Client: The target is thioredoxin: MTENLTKETFLKKVFNFEEHKEWKFEGDKPALIDFYADWCGPCKALAPVLEELSNEYAGKINIYKIDTEAEQELAAAFDIRSIPSMLFCPVGEAPQMANGALPKTQLVQIIRDVLKVEK

The starting antibody Fv, numbered sequentially along each chain, is: VH: EVQLLESGGGLVQPGGSLRLSCAASGFPVYVDQMSWVRQAPGKGLEWVSSIQANEDNTYYADSVKGRFTISRDNSKNTLYLQMNSLRAEDTAVYYCARQGIQFKGGTVGFDVWGQGTTVTVSS VL: QAVLTQPASLSASPGASASLTCTLRSGIDVGDYRIYWYQQKPGSPPQYLLRYKSDSLKQQGSGVPSRFSGSKDASANAGILLISGLQSEDEADYYCMIDTIESWVFGGGTKLTVL

A model of the two together, with the target as the first chain:
Amino acid sequence: MTENLTKETFLKKVFNFEEHKEWKFEGDKPALIDFYADWCGPCKALAPVLEELSNEYAGKINIYKIDTEAEQELAAAFDIRSIPSMLFCPVGEAPQMANGALPKTQLVQIIRDVLKVEK
Amino acid sequence: EVQLLESGGGLVQPGGSLRLSCAASGFPVYVDQMSWVRQAPGKGLEWVSSIQANEDNTYYADSVKGRFTISRDNSKNTLYLQMNSLRAEDTAVYYCARQGIQFKGGTVGFDVWGQGTTVTVSS
Amino acid sequence: QAVLTQPASLSASPGASASLTCTLRSGIDVGDYRIYWYQQKPGSPPQYLLRYKSDSLKQQGSGVPSRFSGSKDASANAGILLISGLQSEDEADYYCMIDTIESWVFGGGTKLTVL
């Protein structure tokens, strides 16, 4: 099941950008973070795919969501210019950002290649 | 270590075609947004084209729209620029570049650049 | 009219400060844009220095000395790159850039000479 983040939970679970200038991932498991809005059609199409992946990768990765309308400071911090955008956060390595909705097969490939997790 | 290496430049006549390649190492080419930027001899930088993780999301400068096509081959971890109907004003060093991660304070723009490959369009 | 205008050249002495301007054309407002700055030395690709939208939305490139800083002059409709404590290795071409919807636009560049 995917989990919505606020600024406060983002600082605790992903990256405390108030204490660190450079990326330092806080999580014990790799994460996928979906930046979305309720008015965004492609975001709505992506949501059930992310729920499927959250179940299929249970215990291996965390899938989070950030509502860009509710968390405008987080969206600004990541310079979100278009939605959906997805941040892939491996443990111990730099994150990567994918712009635009992606089919499930490509998300599985990125999870393998960037997050280093097999299904 | 993260690297980009362009190839495929050369001398070509006006109206000709050339395909540039950009081999990526140290990261998958198909996640972060990738771009081509060119620099004519003695001139400034000009953005040419970009491709996002969703490969249907491609963007072109007006000066190349309809003539150039950006693409990639994920299995070879390689970005391409197909250049058709070349003109003298397309003569430049062509760089591939990666759009860096966007965090606090915003995007870094292009954080990784290749060394460039030279295209000369001359009759 | 060019979207971004930079002076072609600028000279300054070692130890002094250089203020490089990047002026947006009329009809667009510097306040709405993130201004990116790149340094390019001869024979090398450009290197990212920093970007500035506001004091709360700015970012220094990795390894870029703090003597490089960004700002804006709203009355001149310009982004500013300030280089303080100039060193001989700061002699280079400097480009500003903005992102627009679906594209990126560079200024023409400023050649900084450190005499």

Consultant: Every structure and outcome here is a prediction, and none is measured.

Client: Tell me if VH alanine 53 to threonine compromises binding.

Consultant: Yes, predicted binding is badly compromised. This CDR-H2 residue still touches target Ala98 and Leu102 and adds a hydrogen bond to target Asn99's backbone, but VH Val31 and Gln52 lose contacts. The branched side chain may crowd a snug site.

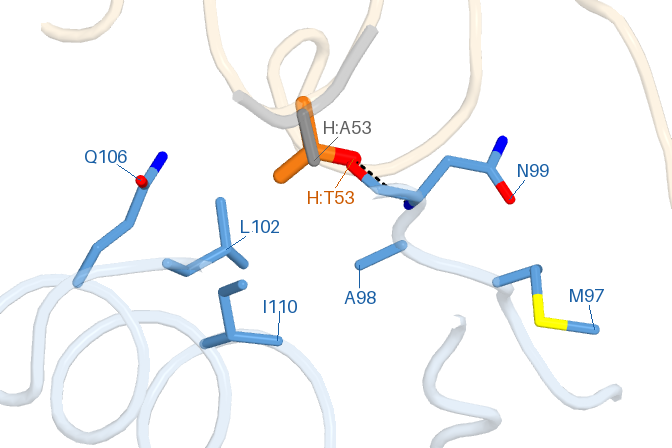
VH alanine 53 (gray) to threonine (orange), with target Ala98, Asn99 and Leu102 (blue). These views use one predicted model apiece and draw its polar contacts as dashes; some don't hold up in repeat predictions, and the text doesn't count them.

Client: Explain whether changing VH phenylalanine 27 to methionine, tyrosine 30 to phenylalanine and valine 31 to alanine gains or loses affinity against the template, our best design so far.

Consultant: It loses much predicted affinity, leaving no reliable bound arrangement. In the template's CDR-H1, Tyr30 hydrogen-bonds to target Asp113, Val31 rests against target Ala98 and Ile110, and Phe27 grazes target Gln96. Losing the hydroxyl or the valine's bulk could matter, but this round cannot separate the changes.

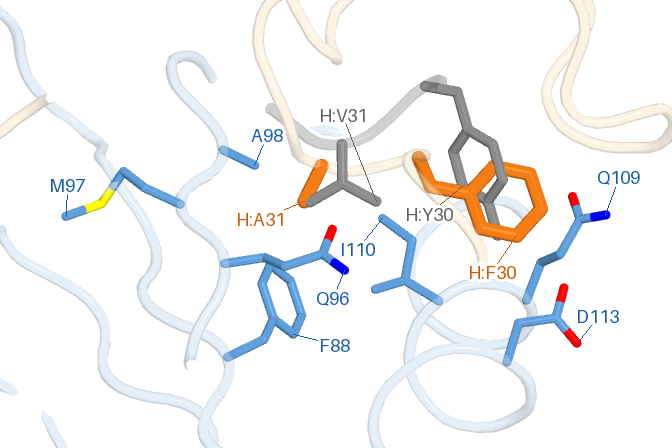
VH tyrosine 30 to phenylalanine and valine 31 to alanine, with target Ala98, Ile110 and Asp113.

Client: In which direction does VL aspartate 99 to asparagine push binding?

Consultant: Downward, as modelled. A salt bridge from CDR-L3 to target Arg81 becomes a hydrogen bond. That attraction seems to outweigh any repulsion from nearby target Asp79.

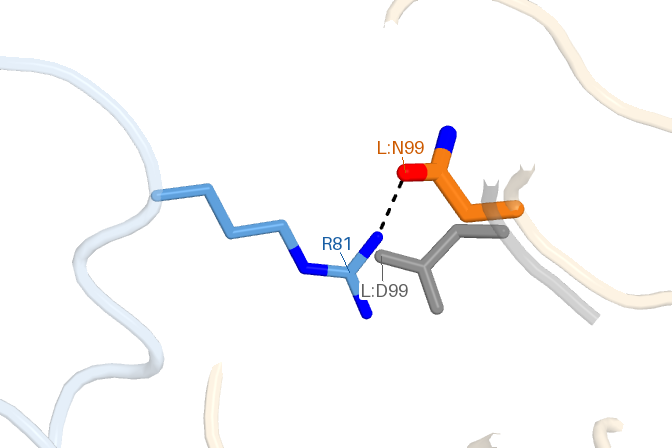
VL aspartate 99 to asparagine, with target Arg81.

Client: What is your best estimate of whether VH tyrosine 30 to isoleucine strengthens, weakens or preserves binding?

Consultant: Weakens, by this prediction. Isoleucine keeps target Ile110 and reaches Leu102 and Gln106, but gives up target Gln109 and the hydrogen bond to Asp113. Nonpolar packing apparently cannot replace tyrosine's polar tip.

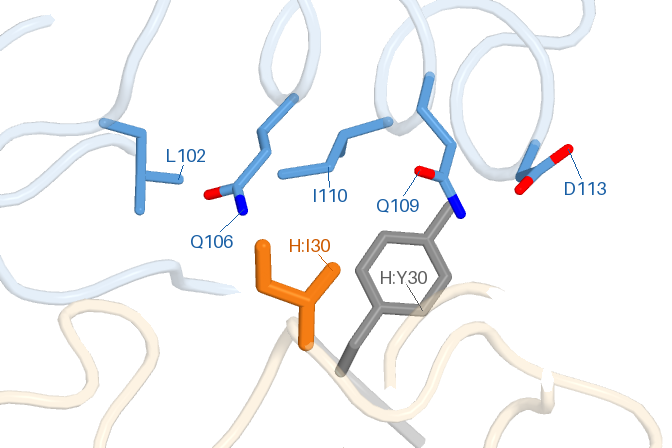
VH tyrosine 30 to isoleucine, with target Leu102, Ile110 and Asp113.

Client: If the template acquires VH asparagine 57 to arginine, which direction would binding move?

Consultant: Sharply downward is the expectation. Asparagine only brushes target Asn99 and Gly100, and arginine finds no lasting partner. Its CDR-H2 neighbours Gln52, Ala53 and Asn54 each lose a contact, suggesting that the long, charged side chain unsettles the loop.

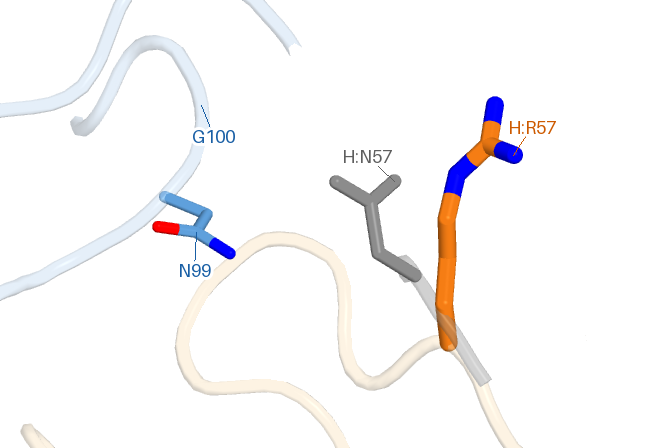
VH asparagine 57 to arginine, with target Asn99 and Gly100.

Client: Tell me if VH glutamine 102 to proline compromises binding.

Consultant: It doesn't; it strengthens predicted binding, and this becomes the template. Both residues lie against target Phe78 and Asp79, but VH Phe103 and Lys104 gain hydrogen bonds to the target backbone at Trp23 and Pro95, respectively. Proline's ring may steady a useful CDR-H3 shape.

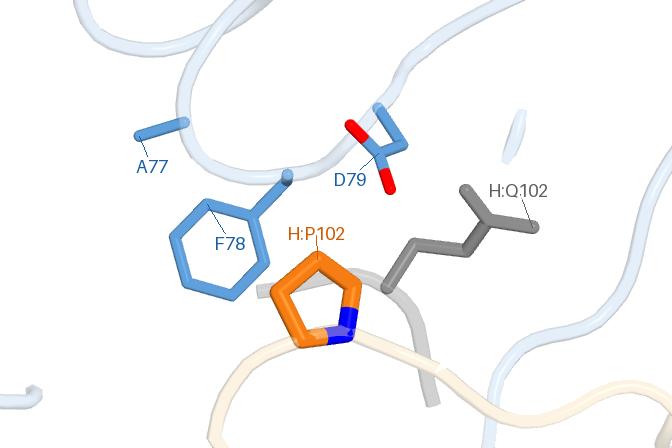
VH glutamine 102 to proline, with target Phe78 and Asp79.

Client: Explain whether the VH valine 31 to aspartate variant gains or loses affinity.

Consultant: It loses computed affinity heavily and cannot be placed with confidence. Valine sits against nonpolar target Ala98 and Ile110, where burying a charge is probably costly.

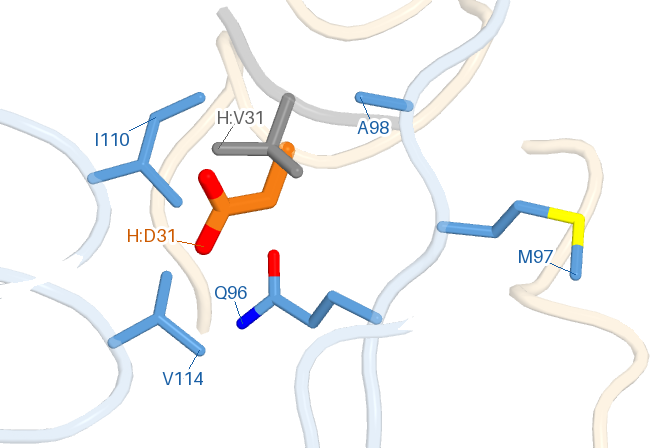
VH valine 31 to aspartate, overlaid on the template's pose, with target Ala98 and Ile110.

Client: In which direction does VH lysine 104 to glycine push binding?

Consultant: Nowhere; predicted binding stays about level. Lysine's contacts with target Ala94 and Pro95 disappear, so they look dispensable. The template keeps lysine.

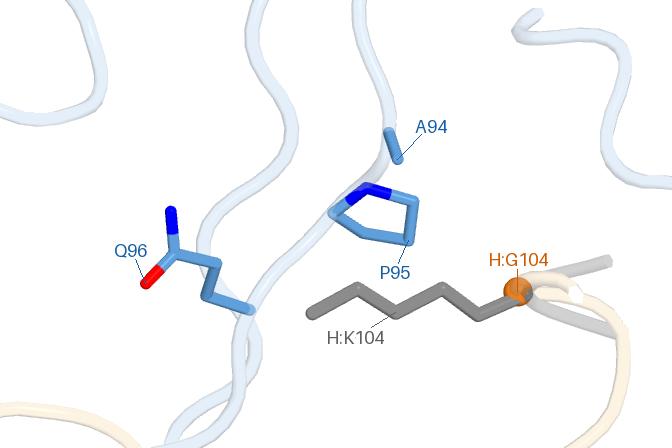
VH lysine 104 to glycine, with target Ala94 and Pro95.

Client: Could you estimate whether VH isoleucine 101 to valine strengthens, weakens or preserves binding?

Consultant: Roughly preserves it, by this prediction. The shorter side chain keeps target Met97 and trades Pro95 for Gln96, so a smaller hydrophobic residue seems adequate. Isoleucine stays in the template.

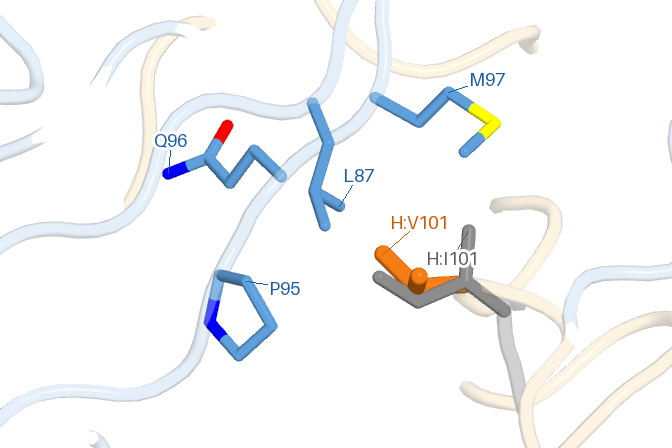
VH isoleucine 101 to valine, with target Pro95, Gln96 and Met97.

Client: Suppose the template acquires VH glutamine 52 to glutamate, glutamine 99 to glutamate and phenylalanine 103 to glycine. Where would binding move?

Consultant: Far downward, as modelled. VH Glu52 still meets target Asn99, and VH Glu99 turns a hydrogen bond with target Arg81 into a salt bridge. Glycine, however, forfeits the ring's packing against target Phe15, Phe17, Ala77 and Phe78. That is a plausible cause, though it is not isolated.

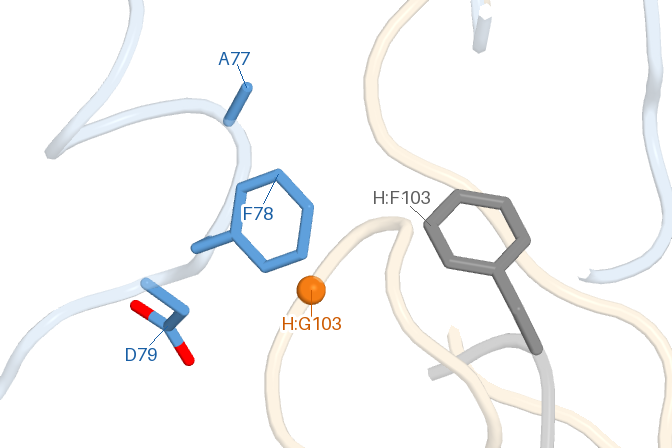
VH phenylalanine 103 to glycine, the old binder overlaid on the new pose, with target Ala77 and Phe78.

Client: Tell me if VH tyrosine 30 to asparagine compromises binding.

Consultant: Yes, predicted binding suffers severely, and no dependable pose emerges. Asparagine can hydrogen-bond, but is probably too short to reach target Asp113 while covering Gln109 and Ile110 as tyrosine does.

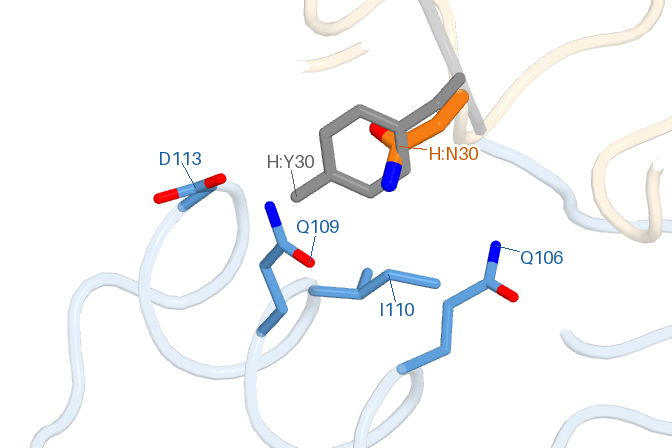
VH tyrosine 30 to asparagine, overlaid on the template's pose, with target Gln109, Ile110 and Asp113.

Client: Explain whether VH proline 28 to alanine gains or loses affinity.

Consultant: It gains predicted affinity and joins the template. Proline merely touches target Gln96, whereas alanine hydrogen-bonds to it through the backbone, possibly because it has the amide hydrogen that proline lacks. VH Phe27, Asp32 and Ile101 also gain contacts with that glutamine.

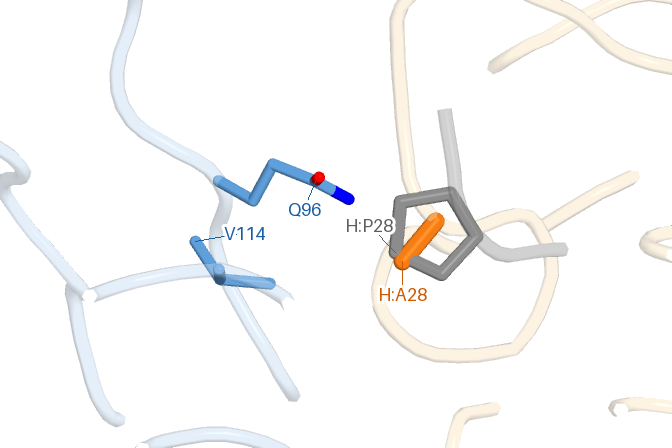
VH proline 28 to alanine, with target Gln96 and Val114.

Client: In which direction do VH phenylalanine 27 to arginine, alanine 28 to serine and glycine 106 to tryptophan push binding?

Consultant: Steeply downward, by prediction. Arginine reaches the target backbone at Ala94 and Pro95, and serine keeps the bond to target Gln96. Tryptophan swaps glycine's backbone bond to target Ala77 for packing against Trp23 and Pro95. Meanwhile VH Asp32 loses its hold on target Gln96 and Met97, which may outweigh the gains, though no single change can be blamed.

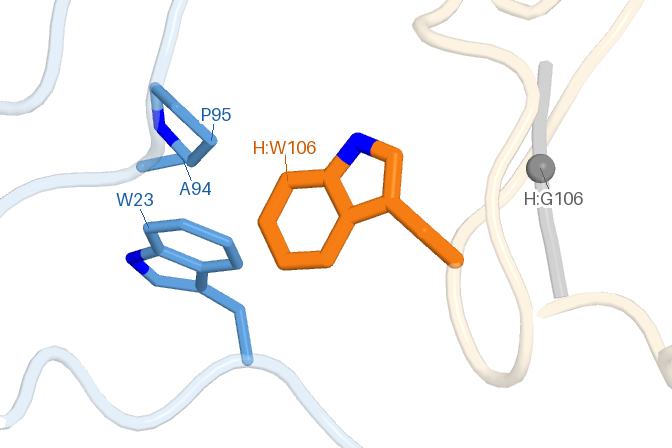
VH glycine 106 to tryptophan, the old binder overlaid on the new pose, with target Trp23 and Pro95.

Client: Would you estimate that VH alanine 53 to glycine, isoleucine 101 to leucine and proline 102 to glutamine strengthen, weaken or preserve binding?

Consultant: Weaken it greatly, as computed. Leucine picks up target Phe78 and Leu87, but glycine abandons target Ala98, Leu102 and Gln106, and glutamine only skims Phe78. Both loops may loosen; each change's share is unclear.

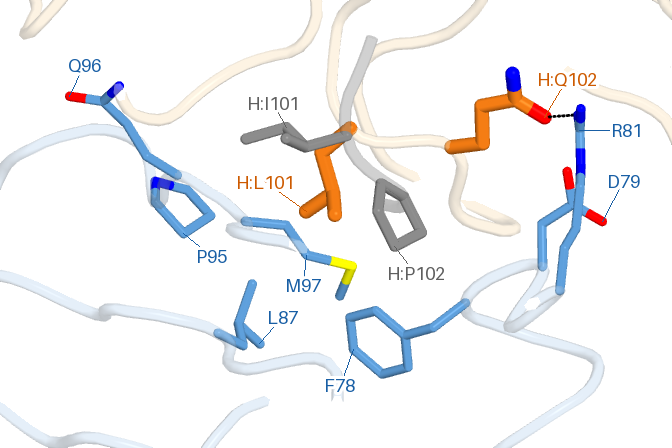
VH isoleucine 101 to leucine and proline 102 to glutamine, with target Phe78, Leu87 and Met97.

Client: If the template acquires VH glycine 106 to leucine, VH valine 108 to glycine and VL arginine 34 to asparagine, which way would binding move?

Consultant: Upward, the prediction says, and all three are carried forward. Leucine settles against target Trp23 and Pro95, while VH Phe103 gains target Phe10 and Phe17. In CDR-L1, asparagine replaces a salt bridge to target Asp79 with a hydrogen bond and removes a positive charge near target Arg81. VH position 108 has no stable contact either way. Better packing and less repulsion may both help, but this round isolates neither.

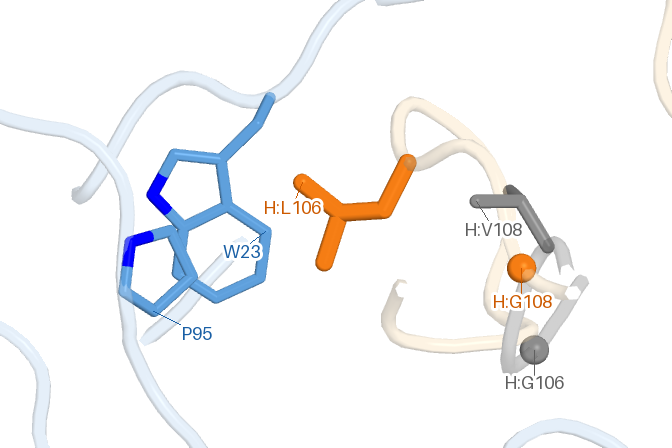
VH glycine 106 to leucine and valine 108 to glycine, the old binder overlaid on the new pose, with target Trp23 and Pro95.

Client: Tell me if VH proline 102 to glutamine, VH phenylalanine 103 to leucine and VL isoleucine 101 to glycine compromise binding.

Consultant: No, predicted binding is essentially intact, and the template stays as it is. Leucine loses target Phe10 and Trp23 but still covers Phe15, Phe17, Ala77 and Phe78. Glutamine keeps the contact with target Asp79, so proline's advantage may depend on context. VL position 101 scarcely meets target Arg81 in either form.

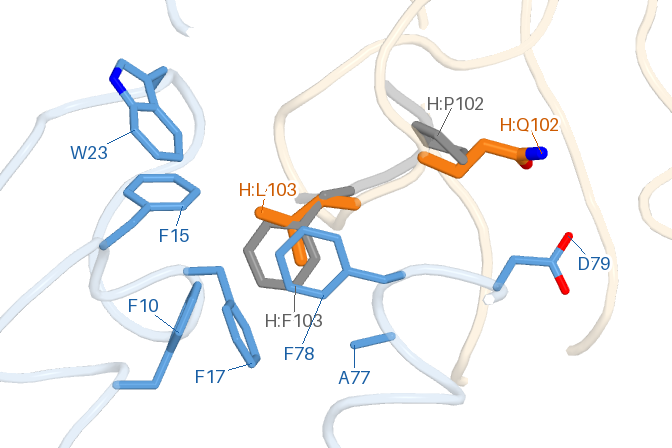
VH proline 102 to glutamine and phenylalanine 103 to leucine, with target Phe15, Phe17, Phe78 and Asp79.

Client: Which design comes out best overall?

Consultant: The one combining VH proline 28 to alanine, glutamine 102 to proline, glycine 106 to leucine and valine 108 to glycine with VL arginine 34 to asparagine. It is predicted to bind far better than the start, with a confidently modelled interface: VH: EVQLLESGGGLVQPGGSLRLSCAASGFAVYVDQMSWVRQAPGKGLEWVSSIQANEDNTYYADSVKGRFTISRDNSKNTLYLQMNSLRAEDTAVYYCARQGIPFKGLTGGFDVWGQGTTVTVSS VL: QAVLTQPASLSASPGASASLTCTLRSGIDVGDYNIYWYQQKPGSPPQYLLRYKSDSLKQQGSGVPSRFSGSKDASANAGILLISGLQSEDEADYYCMIDTIESWVFGGGTKLTVL

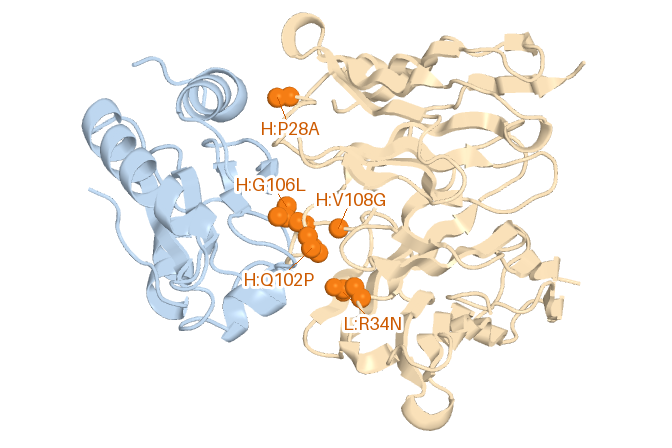
The final complex, target pale blue and binder pale orange, with side chains that differ from the start as orange spheres.

Client: What does this target want from a binder?

Consultant: The predictions favor tyrosine at VH 30, spanning target Ile110 and Asp113 on a helix, with nonpolar valine at VH 31 and small alanine at VH 53. Along the target strand at Gln96 and Met97, they favor hydrogen bonds from VH Asp32 and the backbone of VH Ala28.

In CDR-H3, they favor hydrophobic side chains: isoleucine or valine at 101 and, judging from combined changes, phenylalanine or leucine at 103 against the target's aromatic patch, plus leucine at 106. Proline at VH 102 helps in at least one setting, while VH Lys104 looks optional. Near target Asp79 and Arg81, they favor aspartate at VL 99 and possibly a neutral polar residue at VL 34.

They argue against shortening VH Tyr30, putting aspartate at VH 31, enlarging VH 53 to threonine or placing arginine at VH 57. Stripping VH 53 or 103 down to glycine also looks risky, though both come only alongside other changes.